Shaping a minibinder against a Streptomycetaceae helix-turn-helix protein

The starting design is a helical minibinder of 91 residues that rests its second and third helices on the target, a helix-turn-helix domain-containing protein from Streptomycetaceae. Nothing here is measured: all structures and effects on binding are computed predictions.

Target sequence: MTTAIAPSARVLCTVEAAAELLSLGRSTVYELMAAGELPFVKVGRARRIRRTDVDAFAAQLPPQPV

Starting design: SRDAEILRGYVAKIERVRDSPPGEVMYVVDRALDPIEEAVARHPSPALLSLADRYDAMVDSYFAGMGASPETRKRLVETILSLLRQIVAVL

Computed backbone of the complex, before any changes:
């Protein structure tokens, strides 16, 4: 049964990692989190963003008009 | 102590950004939680644990209030700064 779901199937990003993945400033990521636009969780005192939420945020961005 | 030196560095960082836009303030105050956690792990005392909990709660309040008035945000940042200075003082 080597096809069992791996314990690490879920990825949590630091704010620093999310900022790097999105090519945004860390302060901008905090503003998005506070506005409710980028969901996050707390693990103890640490704020983390699920990688799937990072990807979804990027995917939902509208293209800028030309 | 080494923990105190690192956290004094964060006191100085917060002093420099306290009038900056809220995302910049939030980044610095939230980042200080890492060395606070390390200090708590090395020197678990009731006073330090209580201060660390109060610091974390006030950072949560700042986060929830990032859309608040500049006056409200300033008051929250000054409280955070006061708590961090007290943490340094017990280390």
């Amino acid at each position: 049964m080597t096809t069992a779901i791996a314990p690490s199937a879920r990825v949590l990003c630091t704010v620093e990692a999310a900022a790097e993945l999105l090519s945004l400033g860390r302060s901008t990521v905090y503003e998005l989190m506070a506005a409710g636009e980028l969901p996050f969780v707390k693990v103890g005192r640490a704020r983390r963003i699920r990688r799937t939420d990072v990807d979804a945020f990027a995917a939902q961005l509208p293209p800028q008009p030309v | 102590s080494r923990d105190a030196e690192i956290l004094r560095g964060y006191v100085a960082k917060i002093e420099r950004v306290r009038d900056s836009p809220p995302g910049e303030v939030m980044y610095v105050v939230d980042r200080a939680l890492d060395p606070i956690e390390e200090a708590v792990a090395r020197h678990p005392s009731p006073a330090l644990l209580s201060l660390a909990d109060r610091y974390d709660a006030m950072v949560d309040s700042y986060f929830a209030g990032m859309g608040a008035s500049p006056e409200t945000r300033k008051r929250l940042v000054e409280t955070i700064l006061s708590l961090l200075r007290q943490i340094v003082a017990v280390l």

On helix 2, the binder's Met26, Tyr27 and Asp30 gather around the target's Tyr30, while the binder's Arg31 pairs with the target's Glu16. The binder's Glu37, Asp53, Asp56 and Asp60 face a positive patch formed by the target's Lys42, Arg45 and Arg47. The binder's Phe63, on helix 3, and Met66, in the following loop, lie near the target's Ala34. Each trial swaps binder residues in the running best, which begins as this design.

Trial 1. Does swapping proline 21 to aspartate, glycine 23 to alanine and methionine 26 to glutamine leave affinity intact? Prediction: no, it drops sharply. In the running best, Pro21 makes no lasting contact, Gly23 grazes the target's Ser27, Tyr30 and Glu31, and Met26 lies against the target's Tyr30 and Arg47. The variant has no reliable placement. Crowding at 23 or polarity at 26 could be responsible.

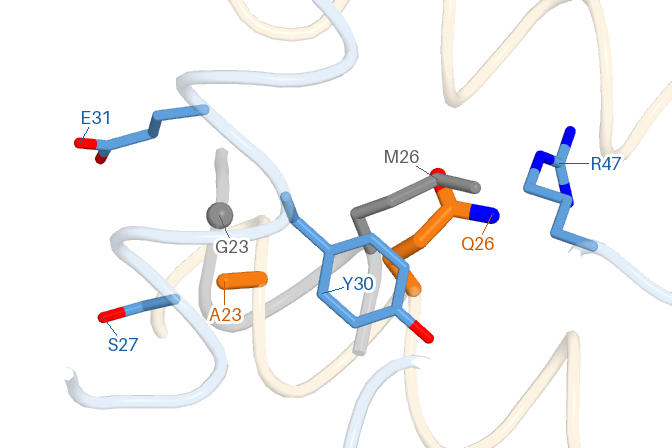
Methionine 26 to glutamine and glycine 23 to alanine near the target's Ser27, Tyr30, Glu31 and Arg47, with old side chains gray, new ones orange and target residues blue. In every panel, a dashed line is a polar contact in that particular model; the discussion ignores those that don't recur across predictions.

Trial 2. Is the variant with methionine 26 to alanine and arginine 31 to lysine affinity-enhancing, affinity-reducing or neutral? Prediction: affinity-reducing. Lys31 keeps the salt bridge to the target's Glu16, though not arginine's packing there. Ala26 still touches the target's Tyr30 but no longer reaches Arg47. Shorter side chains probably leave the interface less well filled.

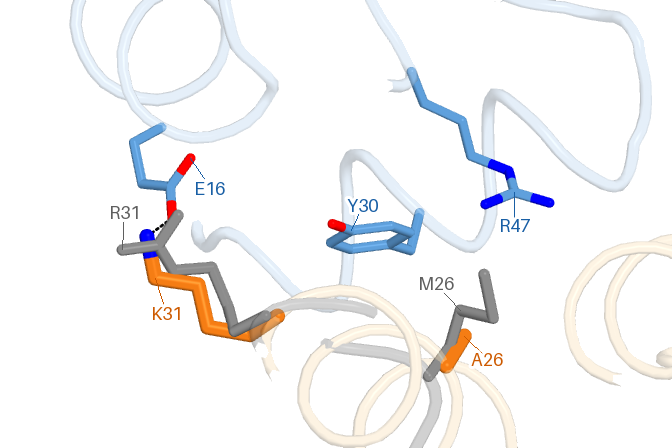
Methionine 26 to alanine and arginine 31 to lysine, with the target's Glu16, Tyr30 and Arg47.

Trial 3. Is the effect of arginine 31 to glutamate with phenylalanine 63 to tryptophan positive, negative or null? Prediction: strongly negative. No convincing complex emerges. Glutamate puts a like charge where Arg31 paired with the target's Glu16, and tryptophan may be too bulky for the space Phe63 fills among the target's Met33, Ala34, Phe40 and Arg47.

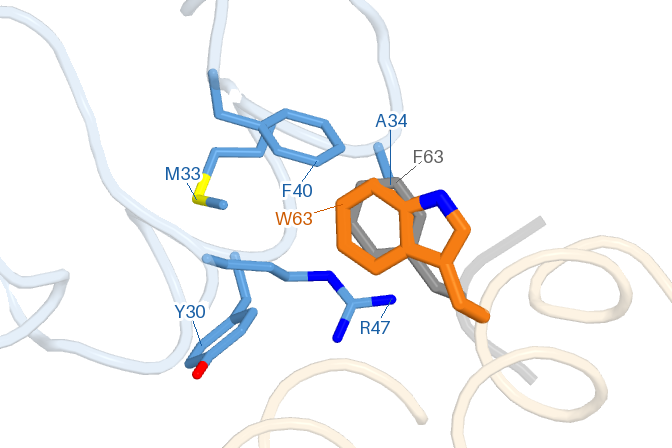
Phenylalanine 63 to tryptophan, with the target's Tyr30, Met33, Ala34, Phe40 and Arg47.

Trial 4. With aspartate 30 to glutamate, aspartate 56 to lysine and phenylalanine 63 to tyrosine, does binding retain, exceed or fall short of the running best's level? Prediction: it falls far short, and the binder's position becomes uncertain. Asp30 bonds to the target's Tyr30 and Arg47, and Asp56 pairs with its Lys42 and Arg45. Lysine could be repelled there, but the longer acid and the added hydroxyl are also suspects.

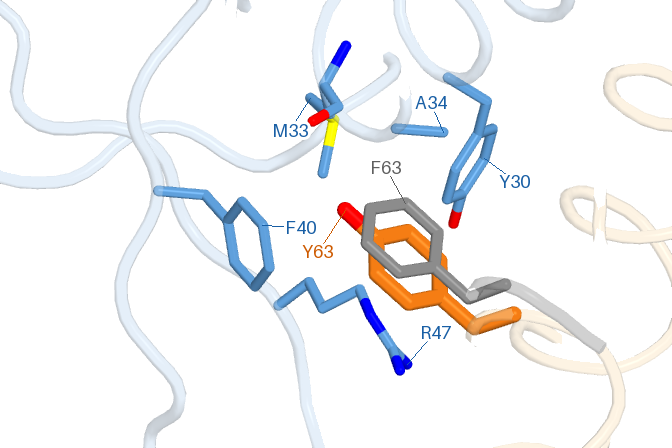
Phenylalanine 63 to tyrosine, with the target's Tyr30, Met33, Ala34, Phe40 and Arg47.

Trial 5. Good or bad for binding: methionine 66 to phenylalanine? Prediction: good. Methionine touches the target's Tyr30, Glu31 and Ala34, whereas the ring covers Glu31, Ala34 and Ala35. The binder's Gly23 gains a backbone hydrogen bond to the target's Glu31, and the binder's Phe63 trades the target's Met33 and Phe40 for Tyr30. A flat, rigid ring plausibly suits the shallow alanine surface. This variant becomes the running best.

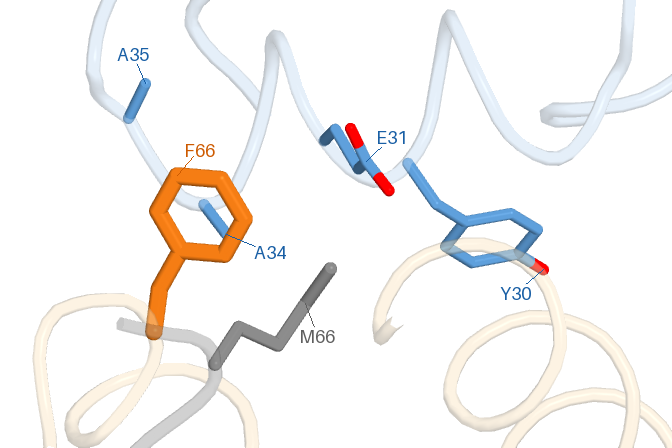
Methionine 66 to phenylalanine, with the target's Tyr30, Glu31, Ala34 and Ala35.

Trial 6. Does affinity survive tyrosine 27 to glutamine with leucine 33 to phenylalanine? Prediction: no, it drops. Gln27 preserves tyrosine's contacts with the target's Arg26 and Tyr30, and Phe33 leans on the target's Arg45, which leucine only brushes. However, the binder's Gly23 loses its hydrogen bond. The contacts give no clear explanation, though glutamine offers less packing surface than a ring.

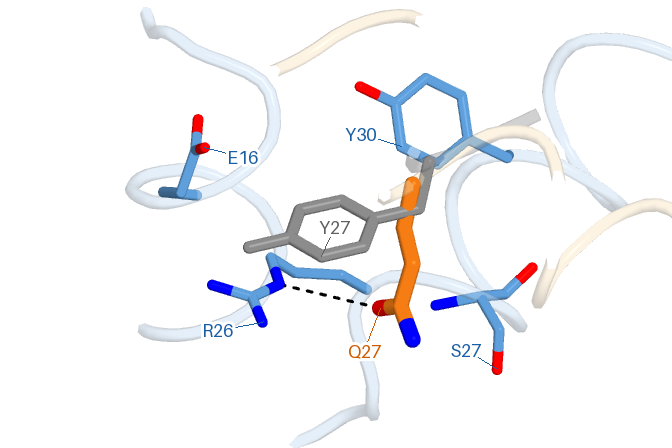
Tyrosine 27 to glutamine, with the target's Glu16, Arg26, Ser27 and Tyr30.

Trial 7. Would you class methionine 26 to lysine with valine 59 to glutamate as affinity-enhancing, affinity-reducing or neutral? Prediction: strongly affinity-reducing. In the running best, Met26 sits against the target's Tyr30 and Ala34, and Val59 skims the target's Arg47. The variant finds no dependable fit, perhaps because charges replace nonpolar groups that binding would shield from water.

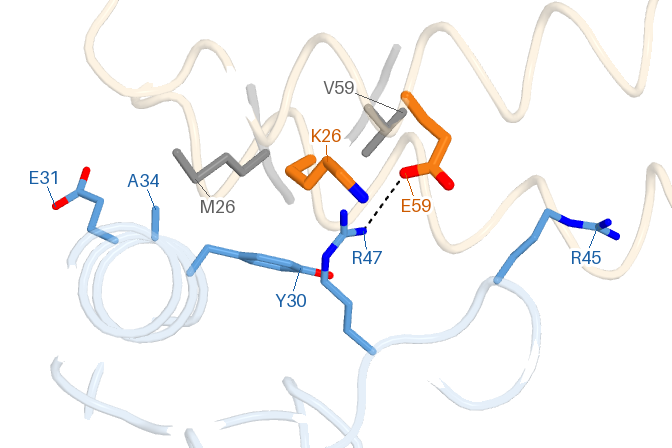
Methionine 26 to lysine and valine 59 to glutamate, with the target's Tyr30, Glu31, Ala34, Arg45 and Arg47.

Trial 8. Do alanine 12 to glutamate and arginine 31 to glutamate have a positive, negative or null effect? Prediction: negative. Position 12, on helix 1, stays clear of the target, and position 31 loses only a glancing contact with the target's Tyr30. Repulsion from the target's Glu16, the partner of Arg31 in the starting design, is a possible cause.

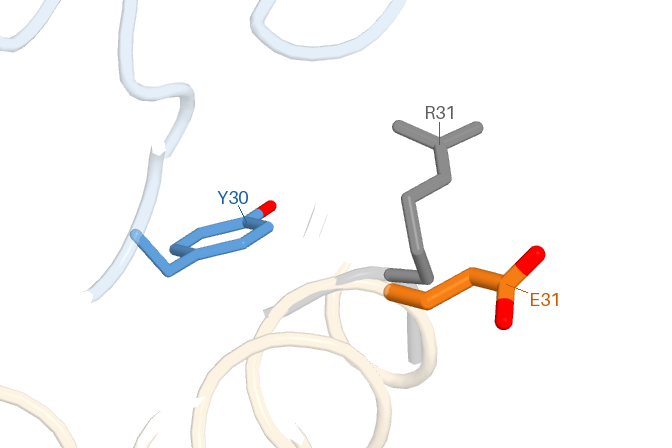
Arginine 31 to glutamate, with the target's Tyr30.

Trial 9. Does the leucine 49 to glutamine variant retain, exceed or fall short of the running best's binding? Prediction: it roughly retains it. Leucine, on helix 3, has no lasting contact, and glutamine only brushes the target's Arg45, apparently too lightly to matter. The swap is not carried forward.

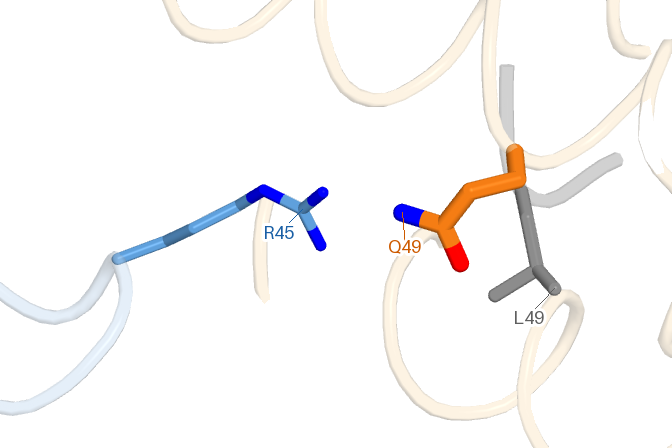
Leucine 49 to glutamine, with the target's Arg45.

Trial 10. Good or bad for binding: valine 29 to isoleucine with aspartate 60 to serine? Prediction: good. Serine replaces aspartate's salt bridges to the target's Lys42 and Arg47 with hydrogen bonds, and the binder's Arg31 pairs with the target's Glu16 again. Position 29 stays off the target. Serine may be cheaper to bury, or isoleucine may steady helix 2, so neither gets sole credit. Both enter the running best.

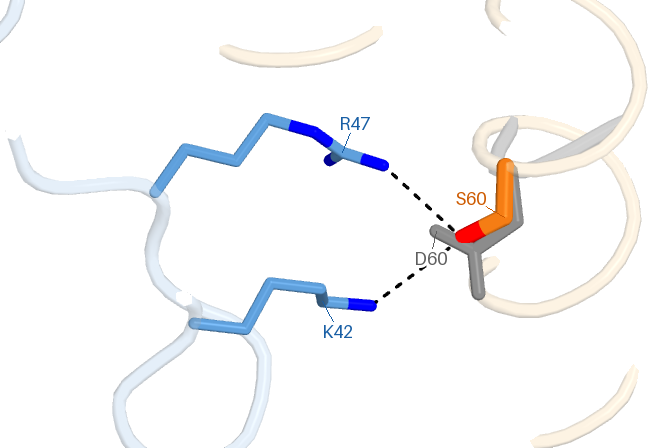
Aspartate 60 to serine, with the target's Lys42 and Arg47.

Trial 11. Is affinity intact after tyrosine 27 to phenylalanine, aspartate 30 to glycine and phenylalanine 66 to threonine? Prediction: no, it falls steeply, with no trustworthy binding arrangement. The swaps remove the groups that bond to the target's Arg26, Tyr30 and Arg47, along with the ring over its Ala34. Glycine may also loosen helix 2.

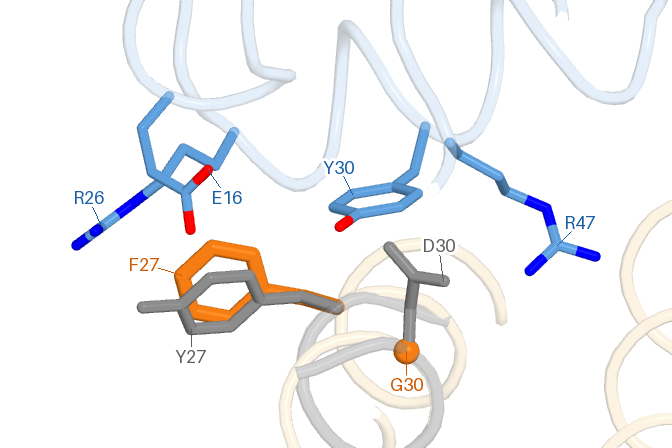
Tyrosine 27 to phenylalanine and aspartate 30 to glycine, laid onto the earlier design's pose, with the target's Glu16, Arg26, Tyr30 and Arg47.

Trial 12. Is phenylalanine 63 to tyrosine, on its own, affinity-enhancing, affinity-reducing or neutral? Prediction: strongly affinity-reducing. The ring leaves the target's Tyr30 and Arg47, packs against its Met33, Ala34 and Phe40, and hydrogen bonds to the backbone of Met33 and Ala34. Those bonds look attractive, but a hydroxyl probably costs too much to accommodate in this largely nonpolar spot.

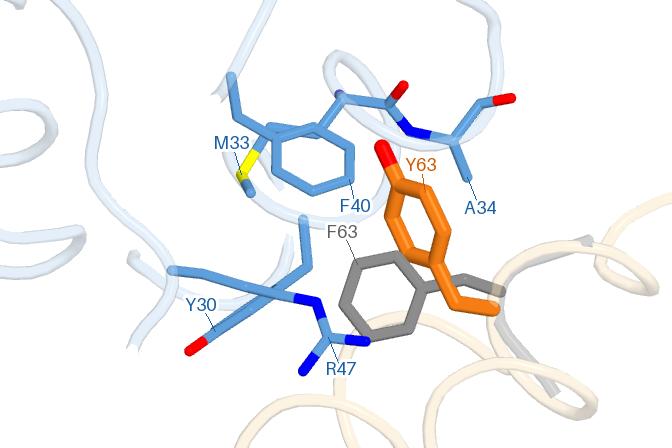
Phenylalanine 63 to tyrosine, with the target's Tyr30, Met33, Ala34, Phe40 and Arg47.

Trial 13. Is the effect of arginine 16 to alanine with phenylalanine 63 to leucine positive, negative or null? Prediction: negative. The binder's position 16 stays off the target. Leu63 contacts the target's Ala34 and Phe40, giving up the ring's contacts with Tyr30 and Arg47, and the binder's Gly23 loses its hydrogen bond. Either this rearrangement or an indirect effect on helix 1 could be the cause.

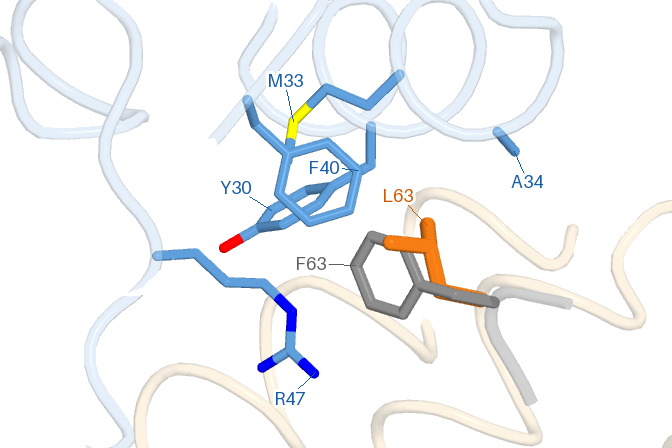
Phenylalanine 63 to leucine, with the target's Tyr30, Met33, Ala34, Phe40 and Arg47.

Trial 14. With arginine 31 to lysine, leucine 49 to glutamate and phenylalanine 63 to leucine, does the variant retain, exceed or fall short of the running best's binding? Prediction: it exceeds it. Lys31 keeps the pairing with the target's Glu16, and Leu63 again sits on the target's Ala34 and Phe40. Unlike leucine, Glu49 engages the target's Arg45, through a salt bridge and a backbone hydrogen bond. The binder's Ala52 packs against that arginine too, while its Asp56 moves a salt bridge from Arg45 to the target's Arg47. The added acid is a plausible contributor, though it is never tested alone. All three swaps join the running best.

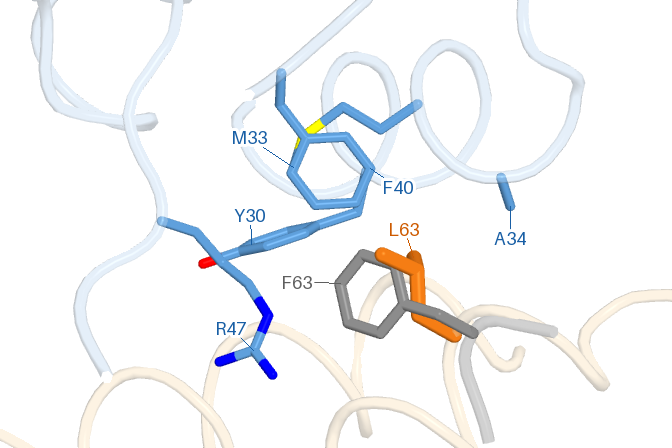
Phenylalanine 63 to leucine, with the target's Tyr30, Met33, Ala34, Phe40 and Arg47.

Trial 15. Good or bad for binding: tyrosine 27 to glutamate, leucine 33 to isoleucine and phenylalanine 66 to glutamine? Prediction: bad. Glu27 adds a salt bridge to the target's Arg26, and Ile33 extends its packing from the target's Arg45 to Ala46. But Gln66 only skims the surface the ring covered, and the binder's Met26 and Val59 leave the target's Arg47. Lost packing seems to outweigh the additions.

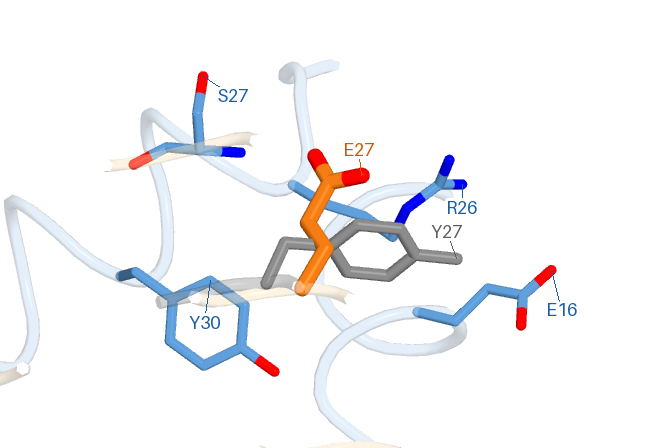
Tyrosine 27 to glutamate, with the target's Glu16, Arg26, Ser27 and Tyr30.

Trial 16. Do serine 60 to asparagine and leucine 63 to phenylalanine leave affinity intact? Prediction: no, it drops. Asn60 bonds to the target's Lys42 and Arg47, where serine now reaches only Arg47, and Phe63 regains the target's Tyr30 and Arg47. Yet the binder's Glu49 loses its backbone bond to the target's Arg45, and Ala52 loses its packing there. The larger side chains may shift helix 3.

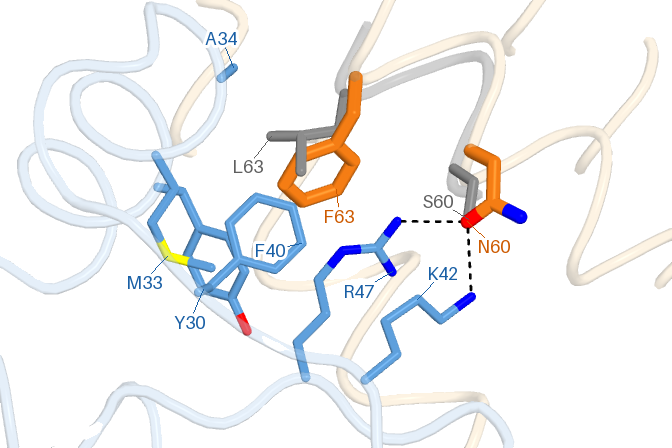
Leucine 63 to phenylalanine and serine 60 to asparagine, with the target's Tyr30, Met33, Ala34, Phe40, Lys42 and Arg47.

Trial 17. Is the variant with glutamate 24 to tryptophan, tyrosine 27 to glutamine and phenylalanine 66 to leucine affinity-enhancing, affinity-reducing or neutral? Prediction: strongly affinity-reducing. Trp24, like glutamate, merely grazes the target's Ser27. Gln27 bonds to that serine's backbone and keeps the target's Tyr30 but loses Arg26, and Leu66 makes no lasting contact. Removing both rings probably strips away too much packing.

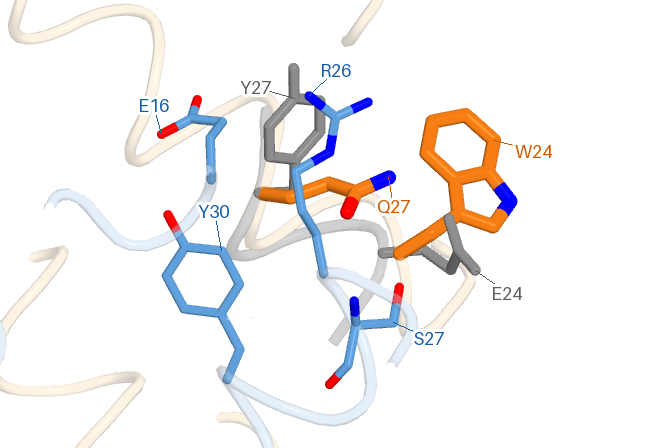
Tyrosine 27 to glutamine and glutamate 24 to tryptophan, with the target's Glu16, Arg26, Ser27 and Tyr30.

Trial 18. Do leucine 33 to isoleucine and leucine 63 to phenylalanine have a positive, negative or null effect? Prediction: negative. Ile33 touches the target's Arg45 as leucine does, and Phe63 reaches the target's Tyr30, Met33, Ala34 and Arg47 but not Phe40. As in trial 16, the binder's Glu49 loses its backbone bond to Arg45 and Ala52 lets go. The repetition suggests that leucine at 63 better suits a binder carrying Glu49.

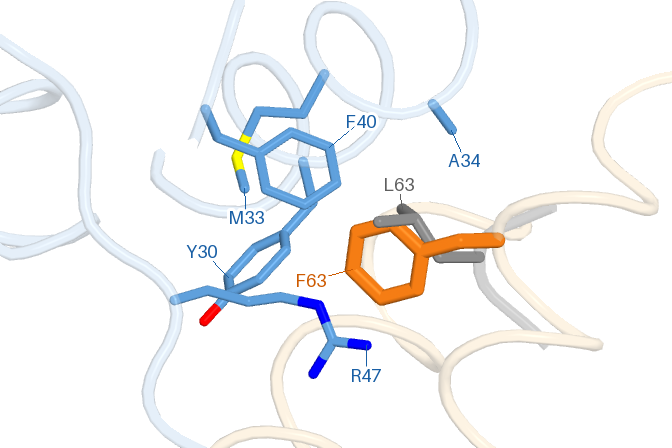
Leucine 63 to phenylalanine, with the target's Tyr30, Met33, Ala34, Phe40 and Arg47.

The overall best is the design from trial 14, which differs from the start by Ile29, Lys31, Glu49, Ser60, Leu63 and Phe66. Its interface is modelled with confidence, and its predicted binding is far better than the starting design's.

Final design: SRDAEILRGYVAKIERVRDSPPGEVMYVIDKALDPIEEAVARHPSPALESLADRYDAMVSSYLAGFGASPETRKRLVETILSLLRQIVAVL

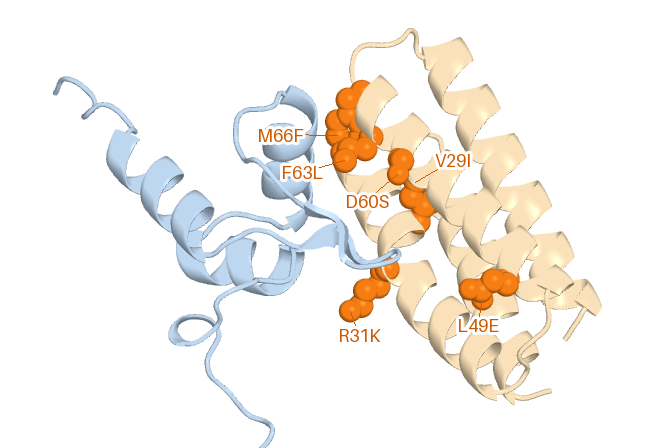
The whole final complex, with the target pale blue, the binder pale orange and side chains that differ from the start as orange spheres.

The predictions favor a binder that combines nonpolar packing with well-placed charges. Around the target's Tyr30 and Ala34, they favor Met26, Tyr27 and Asp30 on the binder, plus phenylalanine at 66, the only swap to improve predicted binding by itself. Position 63 does best with a nonpolar side chain of moderate size, with leucine apparently preferred once Glu49 is present. Facing the target's Lys42, Arg45 and Arg47, the favored design has acids at 37, 49, 53 and 56 and a small neutral serine at 60. A positive residue at 31 complements the target's Glu16.

The clearest thing to avoid is tyrosine at 63. On the weaker evidence of combined swaps, the predictions also disfavor tryptophan there, small or polar replacements at 26, an acid at 31, lysine at 56, and removing the ring at 27 or 66. An extra hydrogen bond or salt bridge does not guarantee better predicted binding, especially when packing is lost elsewhere.